The target is a thioredoxin domain-containing protein from Gammaproteobacteria.

Target sequence: MLNEYLFMLMLISAWPAPAEVTNHQVISAVTSEQTQPLSQTDAMIRLKLLNDPLSPVVGAEQPELKIVSFVNYDCIHCKRLDTSLERLLKAYPQIAITYKLISWGPEASTAATRRALSVWIEQPEKFHAFHHALMSDSGMDNGLRIYSALHAAGISLSTYPLNTQNIIEVNKELMRRLHFTGTPTTIIGDSVLTGEVTYEVLEEAVNTALAAAKDEKHLAILTK

Starting nanobody, numbered sequentially along the chain: QVQLVESGGALVQPGGSLRLSCAASGFTGLVFSMRWYRQAPGKEREWVAGIYLLLREISYEDSVEGRFTISRDDARNTVYLQMNSLKPEDTAVYYCAATIYLGDTKPRTYWGQGTQVTVSS

Predicted structure:
Amino acid sequence: MLNEYLFMLMLISAWPAPAEVTNHQVISAVTSEQTQPLSQTDAMIRLKLLNDPLSPVVGAEQPELKIVSFVNYDCIHCKRLDTSLERLLKAYPQIAITYKLISWGPEASTAATRRALSVWIEQPEKFHAFHHALMSDSGMDNGLRIYSALHAAGISLSTYPLNTQNIIEVNKELMRRLHFTGTPTTIIGDSVLTGEVTYEVLEEAVNTALAAAKDEKHLAILTK
Amino acid sequence: QVQLVESGGALVQPGGSLRLSCAASGFTGLVFSMRWYRQAPGKEREWVAGIYLLLREISYEDSVEGRFTISRDDARNTVYLQMNSLKPEDTAVYYCAATIYLGDTKPRTYWGQGTQVTVSS
């Protein structure tokens, strides 16, 4: 556990300043131009997907399965899928979801995503409530939506700007390198689920991935 | 376990200066941010200043910008708040908060006990 985090911290500290995360480390971490199962994806990309402390996480403290979800707050399909993801979190207390938050614009959409990342960095305990409020709101995409979500989450500090744009740019580059063309995109074990899928499809992927994770744990114990 | 300890609160005259300290200890992990808040009697706790290490950002609440300076001693996980040109409205209990990633799934926010600053003639 600690050695994995030290390795991830070394990769994060080697990651250039936000203005410089464009070419050398992201490009070298993506070694394949073909869509591949997560288990066959480059180890540096897998680490950035699964163990990035700058990406919000909801669910288990010690998860048996980590799900990755590329979403944005103005995507209607992302909002519909989020209902199924929330149901999944309730049904499977052993899972955690890492949200790779995306925005391609306009400015109002980017503002919501930057606020969610600011909540994560400053008050991570309140992220889930803020995220849920944004995903549940089908109303206006303006400052009232963000203000309402802040109030619903009990957040008093989300009105000052943090420079979270570089986190969004890293997530967009990860999508590009992995050949993901849009949101939502969900990674569950070796399954890449494109677009809005049913709860049953999500649940089947979760059960398959949980079974595979259990087998790896048993093998590791036996080979000690 | 994680401990945050504030110090430096005192009684000072208007126009005076104080330096608050907050030392974070008892962990191995990654500090996301260290922040100062204050709470005057009968008011909600309010954010004053923050240093956001992973973003390389320092920010101040409007009413203290230009008078207060936040800084950090990286080697000791200690943050300071230099408060100049103090006014009676700066009277409050000042709290330190830190968001810390211990290498588990989620970072968490930790709070100190507070230190009293009183600005009065």
């Amino acid at each position: 556990m600690l050695n994995e985090y030290l390795f991830m911290l070394m990769l994060i500290s080697a990651w250039p300043a936000p203005a410089e995360v464009t070419n050398h480390q992201v490009i070298s971490a993506v070694t394949s131009e073909q869509t591949q199962p997560l288990s066959q994806t480059d180890a540096m990309i897998r680490l950035k997907l699964l163990n990035d402390p700058l990406s919000p996480v909801v669910g288990a403290e010690q998860p048996e399965l980590k799900i990755v979800s590329f979403v944005n707050y103005d995507c209607i399909h992302c909002k519909r899928l989020d209902t199924s993801l929330e149901r999944l979190l309730k049904a499977y207390p052993q899972i955690a979801i890492t949200y790779k938050l995306i925005s391609w614009g306009p400015e109002a959409s980017t503002a919501a995503t930057r606020r969610a990342l600011s909540v994560w960095i400053e008050q991570p305990e309140k992220f889930h409530a803020f995220h849920h409020a944004l995903m549940s709101d089908s109303g206006m995409d303006n400052g009232l939506r963000i203000y309402s979500a802040l109030h619903a989450a009990g957040i008093s500090l989300s009105t000052y700007p943090l420079n979270t744009q570089n986190i969004i740019e890293v997530n967009k580059e990860l999508m590009r390198r992995l050949h993901f063309t849009g949101t939502p995109t969900t990674i569950i074990g070796d399954s890449v689920l494109t677009g809005e899928v049913t709860y049953e499809v999500l649940e089947e992927a979760v059960n398959t991935a949980l079974a595979a994770a259990k087998d790896e744990k048993h093998l590791a114990i036996l080979t000690k | 376990q994680v401990q945050l300890v504030e110090s430096g609160g005192a009684l000072v005259q208007p126009g005076g200066s104080l330096r608050l300290s907050c030392a974070a200890s008892g962990f191995t992990g990654l500090v996301f941010s260290m922040r100062w808040y204050r709470q005057a009697p009968g008011k909600e706790r309010e954010w004053v200043a923050g240093i956001y290490l992973l973003l390389r950002e320092i920010s101040y609440e409007d009413s203290v910008e230009g008078r207060f300076t936040i800084s950090r001693d990286d080697a000791r996980n200690t943050v300071y708040l230099q408060m100049n040109s103090l006014k009676p409205e700066d009277t409050a209990v000042y709290y330190c908060a830190a968001t810390i990633y211990l290498g588990d799934t989620k970072p968490r926010t930790y709070w100190g006990q507070g230190t009293q600053v009183t600005v009065s003639s």

All structures and binding outcomes described here were computed, and none was measured.

The first mutant carried Tyr52→Val in the binder's CDR2, where the tyrosine hydrogen-bonded to target Glu122 and packed against both Glu122 and Leu162. Computed binding went down, and the starting design remained the reference. Valine could not be placed reliably, but it probably lacked the reach, as well as the hydroxyl, for these contacts.

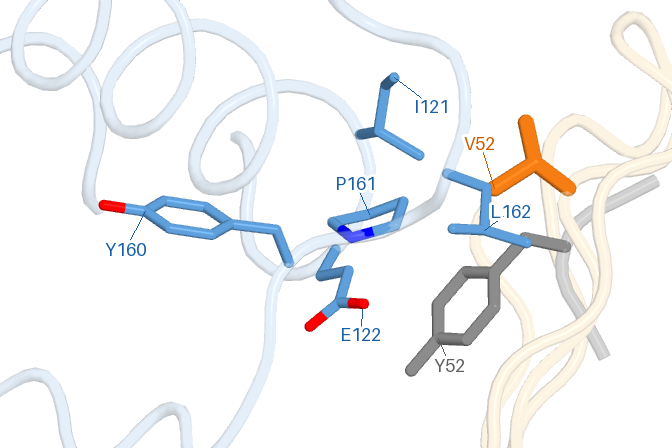
Tyr52→Val, with the old side chain gray, the new one orange, and target residues, including Glu122 and Leu162, blue. The close-ups each come from a single predicted structure, whose polar contacts are dashed; some don't hold up in repeat predictions, and the text doesn't count them.

In CDR3, Thr99→Gly removed a side chain that lay against target Pro124, at a position hydrogen-bonded to the backbone of Glu122. This mutant ranked lower and gave no dependable model of the complex. Glycine may have left a gap while also loosening the base of the loop.

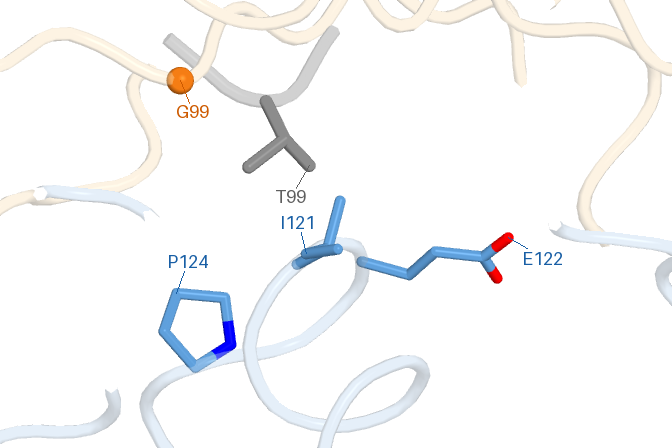
Thr99→Gly beside target Ile121, Glu122 and Pro124.

Leu55→Met altered a CDR2 residue nestled among target Ile121, Leu162 and Ile167. Predicted affinity decreased. Methionine is also hydrophobic, though more flexible, and with the binding geometry uncertain, the cause of the loss in this background was unclear.

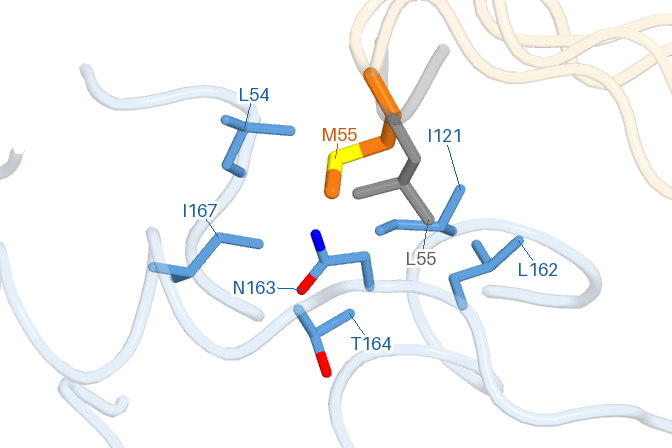
Leu55→Met among target Ile121, Leu162, Thr164 and Ile167.

The CDR3 mutation Arg108→His replaced the salt-bridge partner of target Glu61. The mutant ranked below the reference. Its contacts could not be assigned, but histidine, shorter and mostly uncharged, plausibly gave up the bridge without supplying anything in return.

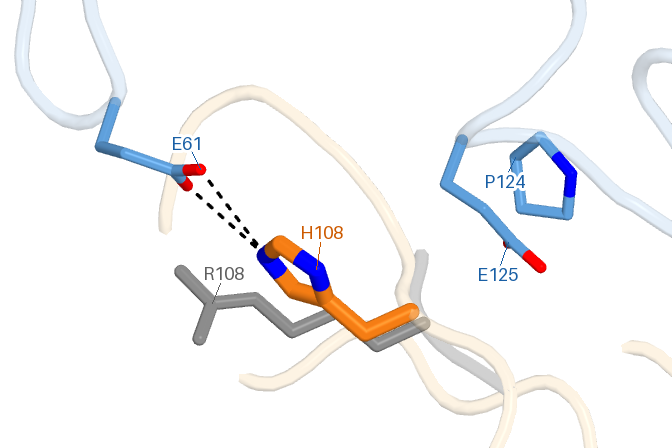
Arg108→His with target Glu61, Pro124 and Glu125.

Phe32→Leu/Leu55→Arg changed two nonpolar contacts together: that of CDR1 with target Pro53, and that of CDR2 with Ile121, Leu162 and Ile167. Computed binding fell, and no trustworthy pose emerged. A charge in the hydrophobic patch or the loss of the aromatic ring could have been responsible; the pair did not separate them.

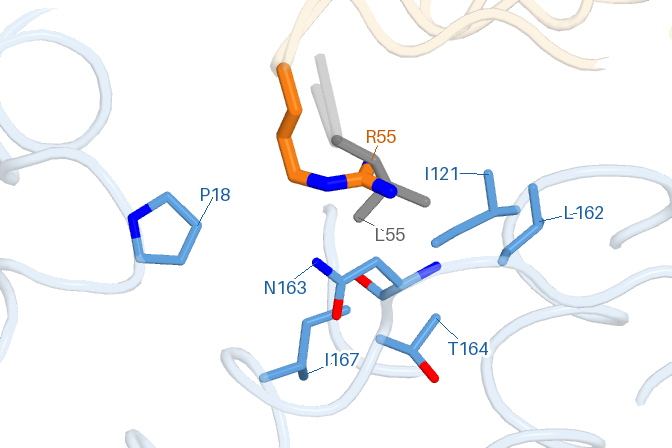
Leu55→Arg, overlaid on the reference pose, near target Ile121, Leu162 and Ile167.

Tyr52→His put a smaller, polar ring in place of the one touching target Glu122 and Leu162. Predicted affinity decreased, leaving the starting design as the reference. Although the new arrangement was uncertain, the result suggested that an aromatic ring alone could not replace tyrosine's length and hydroxyl.

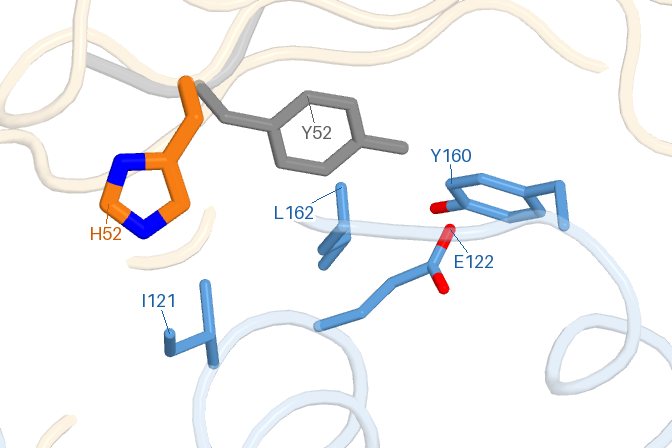
Tyr52→His, overlaid on the reference pose, near target Glu122 and Leu162.

Thr109→Ser took a methyl group from a CDR3 residue that hydrogen-bonded to the backbone of target Glu122. Computed binding went up, and this mutant became the reference. Ser109 bonded instead to target Glu125, through both its backbone and its side chain. Framework residues Arg45 and Trp111 now met target Leu157, and the backbone of binder Lys106 bonded to target Glu61. Binder Asp104 no longer sat near the like charge of Glu61, although its neighbor Thr105 lost some contacts. Without the methyl group, the loop was probably free to settle differently.

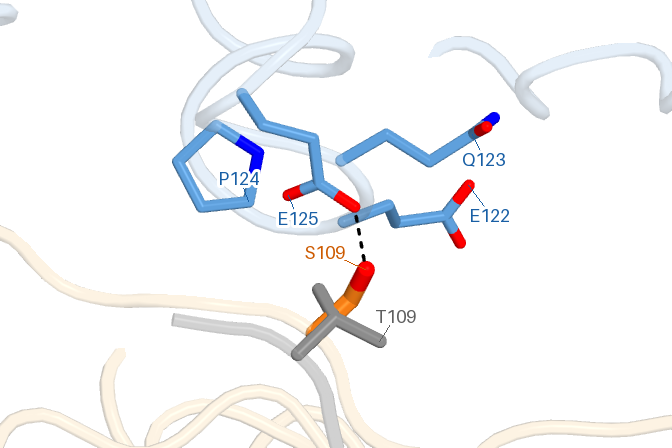
Thr109→Ser alongside target Glu122, Gln123, Pro124 and Glu125.

On this background, Tyr52→Asn substituted a short amide for the ring that lay against target Glu122 and Leu162. The mutant ranked far lower, with no reliable pose. Valine, histidine and asparagine had each fallen short, which suggested that the site needed both broad packing and a hydrogen-bond donor at tyrosine's reach.

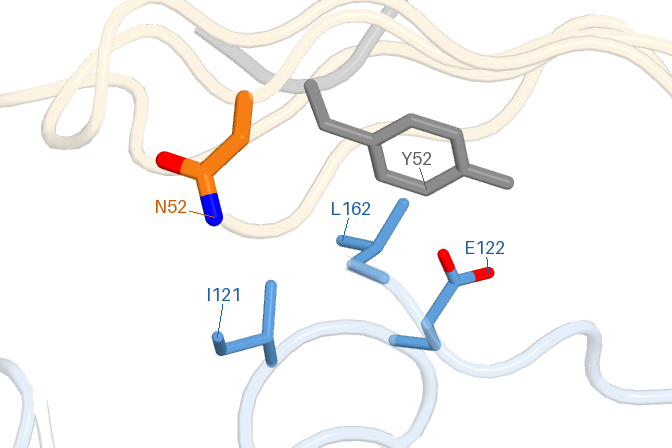
Tyr52→Asn facing target Ile121, Glu122 and Leu162.

Arg108→Phe exchanged the binder side chain that formed a salt bridge with target Glu61 for an uncharged ring. Predicted affinity increased, and Phe108 joined Ser109 in the reference. The ring packed against target Glu125, a residue whose methylene groups offer some nonpolar surface. The bridge was evidently dispensable when packing replaced it, something the smaller, more polar histidine may not have managed in the earlier background.

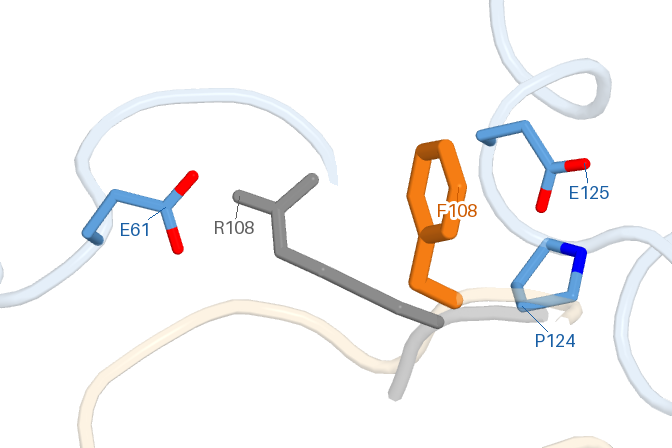
Arg108→Phe with target Glu61, Pro124 and Glu125.

Ser109→Thr restored the methyl group at the binder position now hydrogen-bonded to target Glu125. Computed binding dropped sharply, so serine stayed. The complex could not be modelled with confidence, but both directions of the exchange favored serine, perhaps because a branched side chain hindered the approach to Glu125.

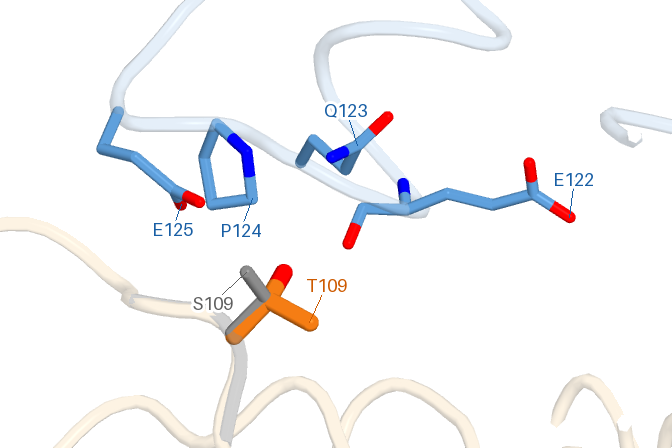
Ser109→Thr, overlaid on the reference pose, beside target Glu122 through Glu125.

Phe32→Tyr added a hydroxyl to the CDR1 ring, which in the reference touched target Pro53 and Trp120. This mutant ranked higher and was carried forward. Tyr32 lost the Trp120 contact but stayed against Pro53 and hydrogen-bonded to its backbone. The gain likely came from giving that carbonyl a partner while keeping the ring against the proline.

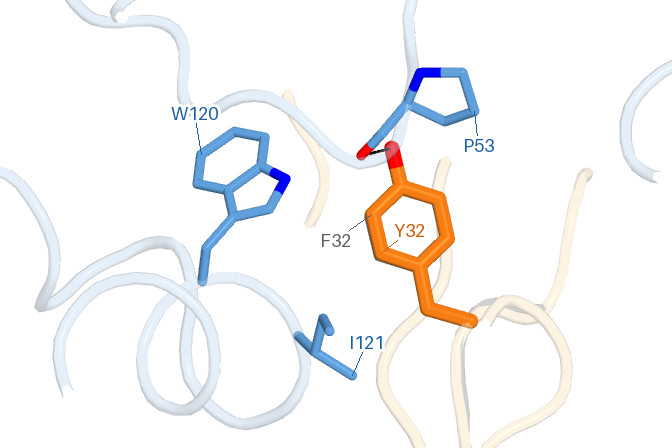
Phe32→Tyr near target Pro53, Trp120 and Ile121, with the previous binder overlaid on the new pose.

Lys106→Pro changed a CDR3 residue that hydrogen-bonded to the backbone of target Gly59, packed against Glu61 and bonded to that glutamate through its own backbone. A large decrease in predicted affinity followed. Proline kept only the packing against Glu61. It has neither a side-chain amine nor a backbone NH to donate, which probably explained the loss of the hydrogen bonds.

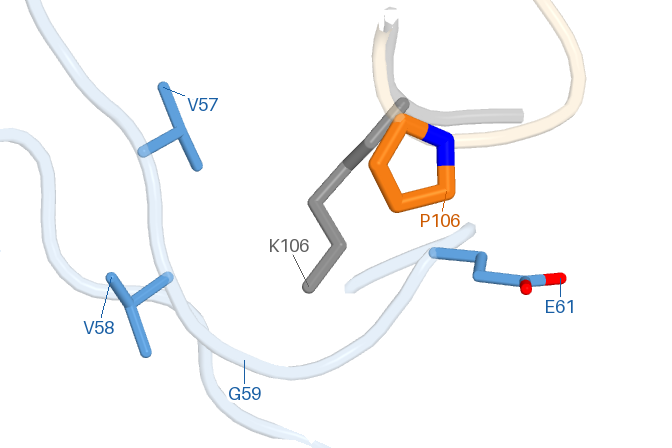
Lys106→Pro next to target Val57, Val58, Gly59 and Glu61.

Both mutations of Gly29→Glu/Arg35→Asn lay in CDR1. Gly29 had no consistent target contact, whereas Arg35 rested on target Glu122 and hydrogen-bonded to its backbone. The double mutant ranked far below the reference, and its placement was uncertain. Shortening residue 35 was the more obvious suspect, but an effect of Glu29 on the loop could not be excluded.

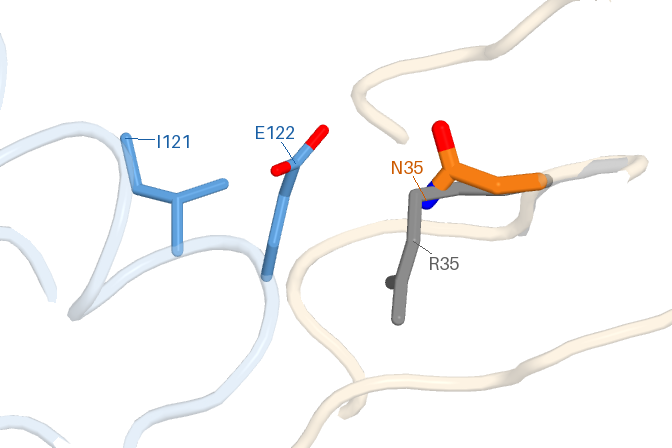
Arg35→Asn, overlaid on the reference pose, with target Ile121 and Glu122.

Leu30→Arg introduced a charge where CDR1 touched target Tyr5. Computed binding was essentially unchanged, and the reference kept leucine. Arg30 found no steady partner. Binder Tyr32 and Ser33 lost hydrogen bonds to the target backbone and Thr99 lost some packing, while Thr105 and Ser109 gained packing against target Glu61 and Gln123, respectively. These changes may have roughly cancelled.

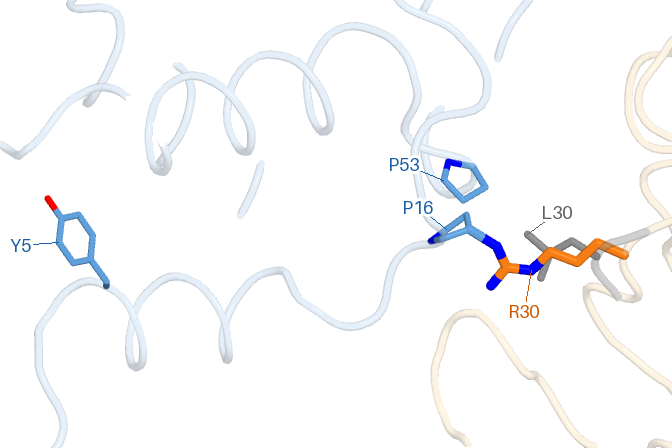
Leu30→Arg with target Tyr5, Pro16 and Pro53.

In CDR2, Glu57→Tyr enlarged a residue that lay against target Leu162 and hydrogen-bonded to the backbone of Asn163. Predicted affinity decreased steeply. Tyr57 instead touched target Ile121 and Pro161 and bonded to Glu122, and the nanobody shifted. Binder Arg35 left target Glu122 for Pro124 and Glu125, and binder Ser33 lost its bond to target Ile121. The bulky ring seemed to gain its contacts at the expense of a better overall fit.

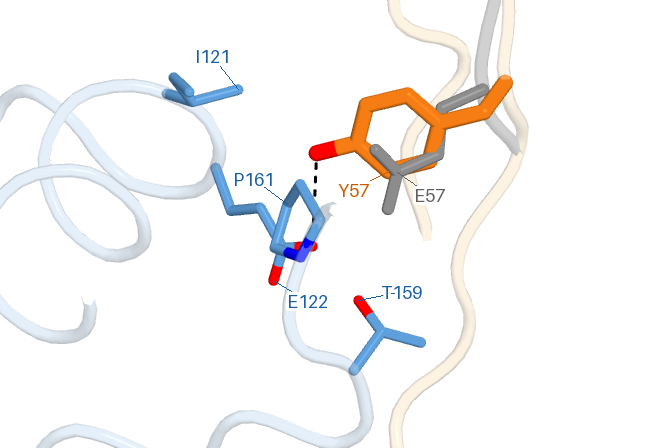
Glu57→Tyr near target Ile121, Glu122 and Pro161, with the previous binder overlaid on the new pose.

Arg35→Leu placed a nonpolar side chain where the binder packed against target Glu122 and bonded to its backbone. Computed binding went down markedly, and arginine was retained. Leucine still touched Glu122 but made no hydrogen bond; binder Tyr37 also lost contact with target Leu157, as did binder Lys106 with target Glu61. Consistent with the asparagine double mutant, this position appeared to need a long hydrogen-bond donor.

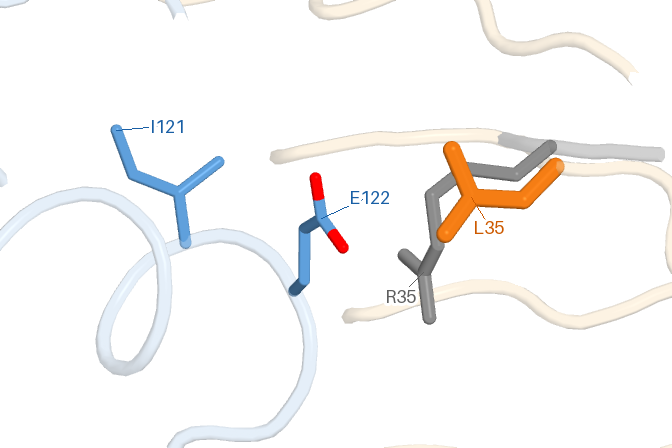
Arg35→Leu beside target Ile121 and Glu122.

Leu55→Met/Tyr101→Gln combined mutations in CDR2 and CDR3. In the reference, Leu55 touched target Ile121, Leu162, Thr164 and Ile167, while Tyr101 had no persistent contact. The mutant ranked higher and became the reference. Met55 occupied the same patch, exchanging target Ile167 for Asn163, and Gln101 had no steady partner either. These contacts did not explain the gain. Because Leu55→Met alone had ranked lower in the starting design, the benefit could have come from Gln101, from the combination, or from methionine in the changed background.

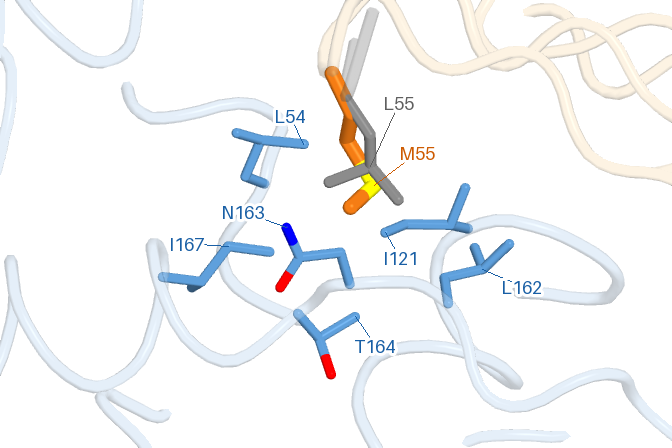
Leu55→Met among target Ile121, Leu162, Asn163, Thr164 and Ile167.

The best design overall thus carried Phe32→Tyr/Leu55→Met/Tyr101→Gln/Arg108→Phe/Thr109→Ser. It ranked far above the starting nanobody, and its interface was predicted with confidence.

Final sequence: QVQLVESGGALVQPGGSLRLSCAASGFTGLVYSMRWYRQAPGKEREWVAGIYLLMREISYEDSVEGRFTISRDDARNTVYLQMNSLKPEDTAVYYCAATIQLGDTKPFSYWGQGTQVTVSS

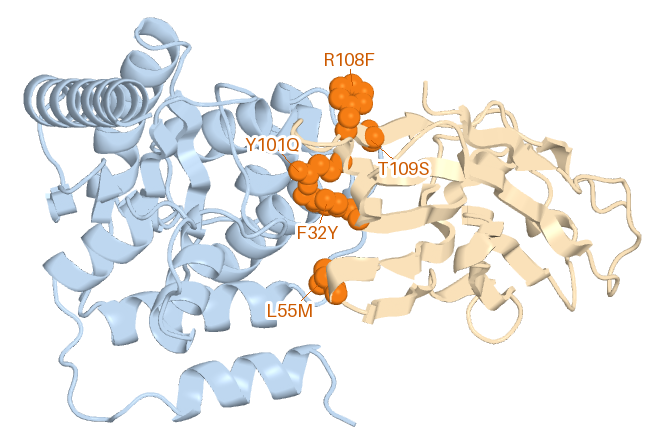
The final complex, with the target pale blue, the binder pale orange, and side chains that differ from the start shown as orange spheres.

Taken together, the predictions favored a binder that surrounded the target's Trp120 to Glu125 segment with well-placed hydrogen bonds. Target Glu122 was central, held by the long Arg35, the ring and hydroxyl of Tyr52, and the small polar Thr99. Target Glu125 was best served by an unbranched serine at binder position 109 and a nonpolar ring at 108.

On the surrounding target loops, the preferred binder residues were Tyr32 for Pro53 and its backbone, Lys106 for Gly59 and Glu61, Glu57 for the backbone of Asn163, and a hydrophobic side chain at 55 for the patch around Leu162. Binder position 30 tolerated a charge, and 101 did not need a ring. The predictions argued against shortening residues 35, 52 or 99, and against proline at 106, histidine at 108, threonine at 109 and a bulky ring at 57. A charge at 55 also looked unfavorable, although it was tested only alongside another mutation.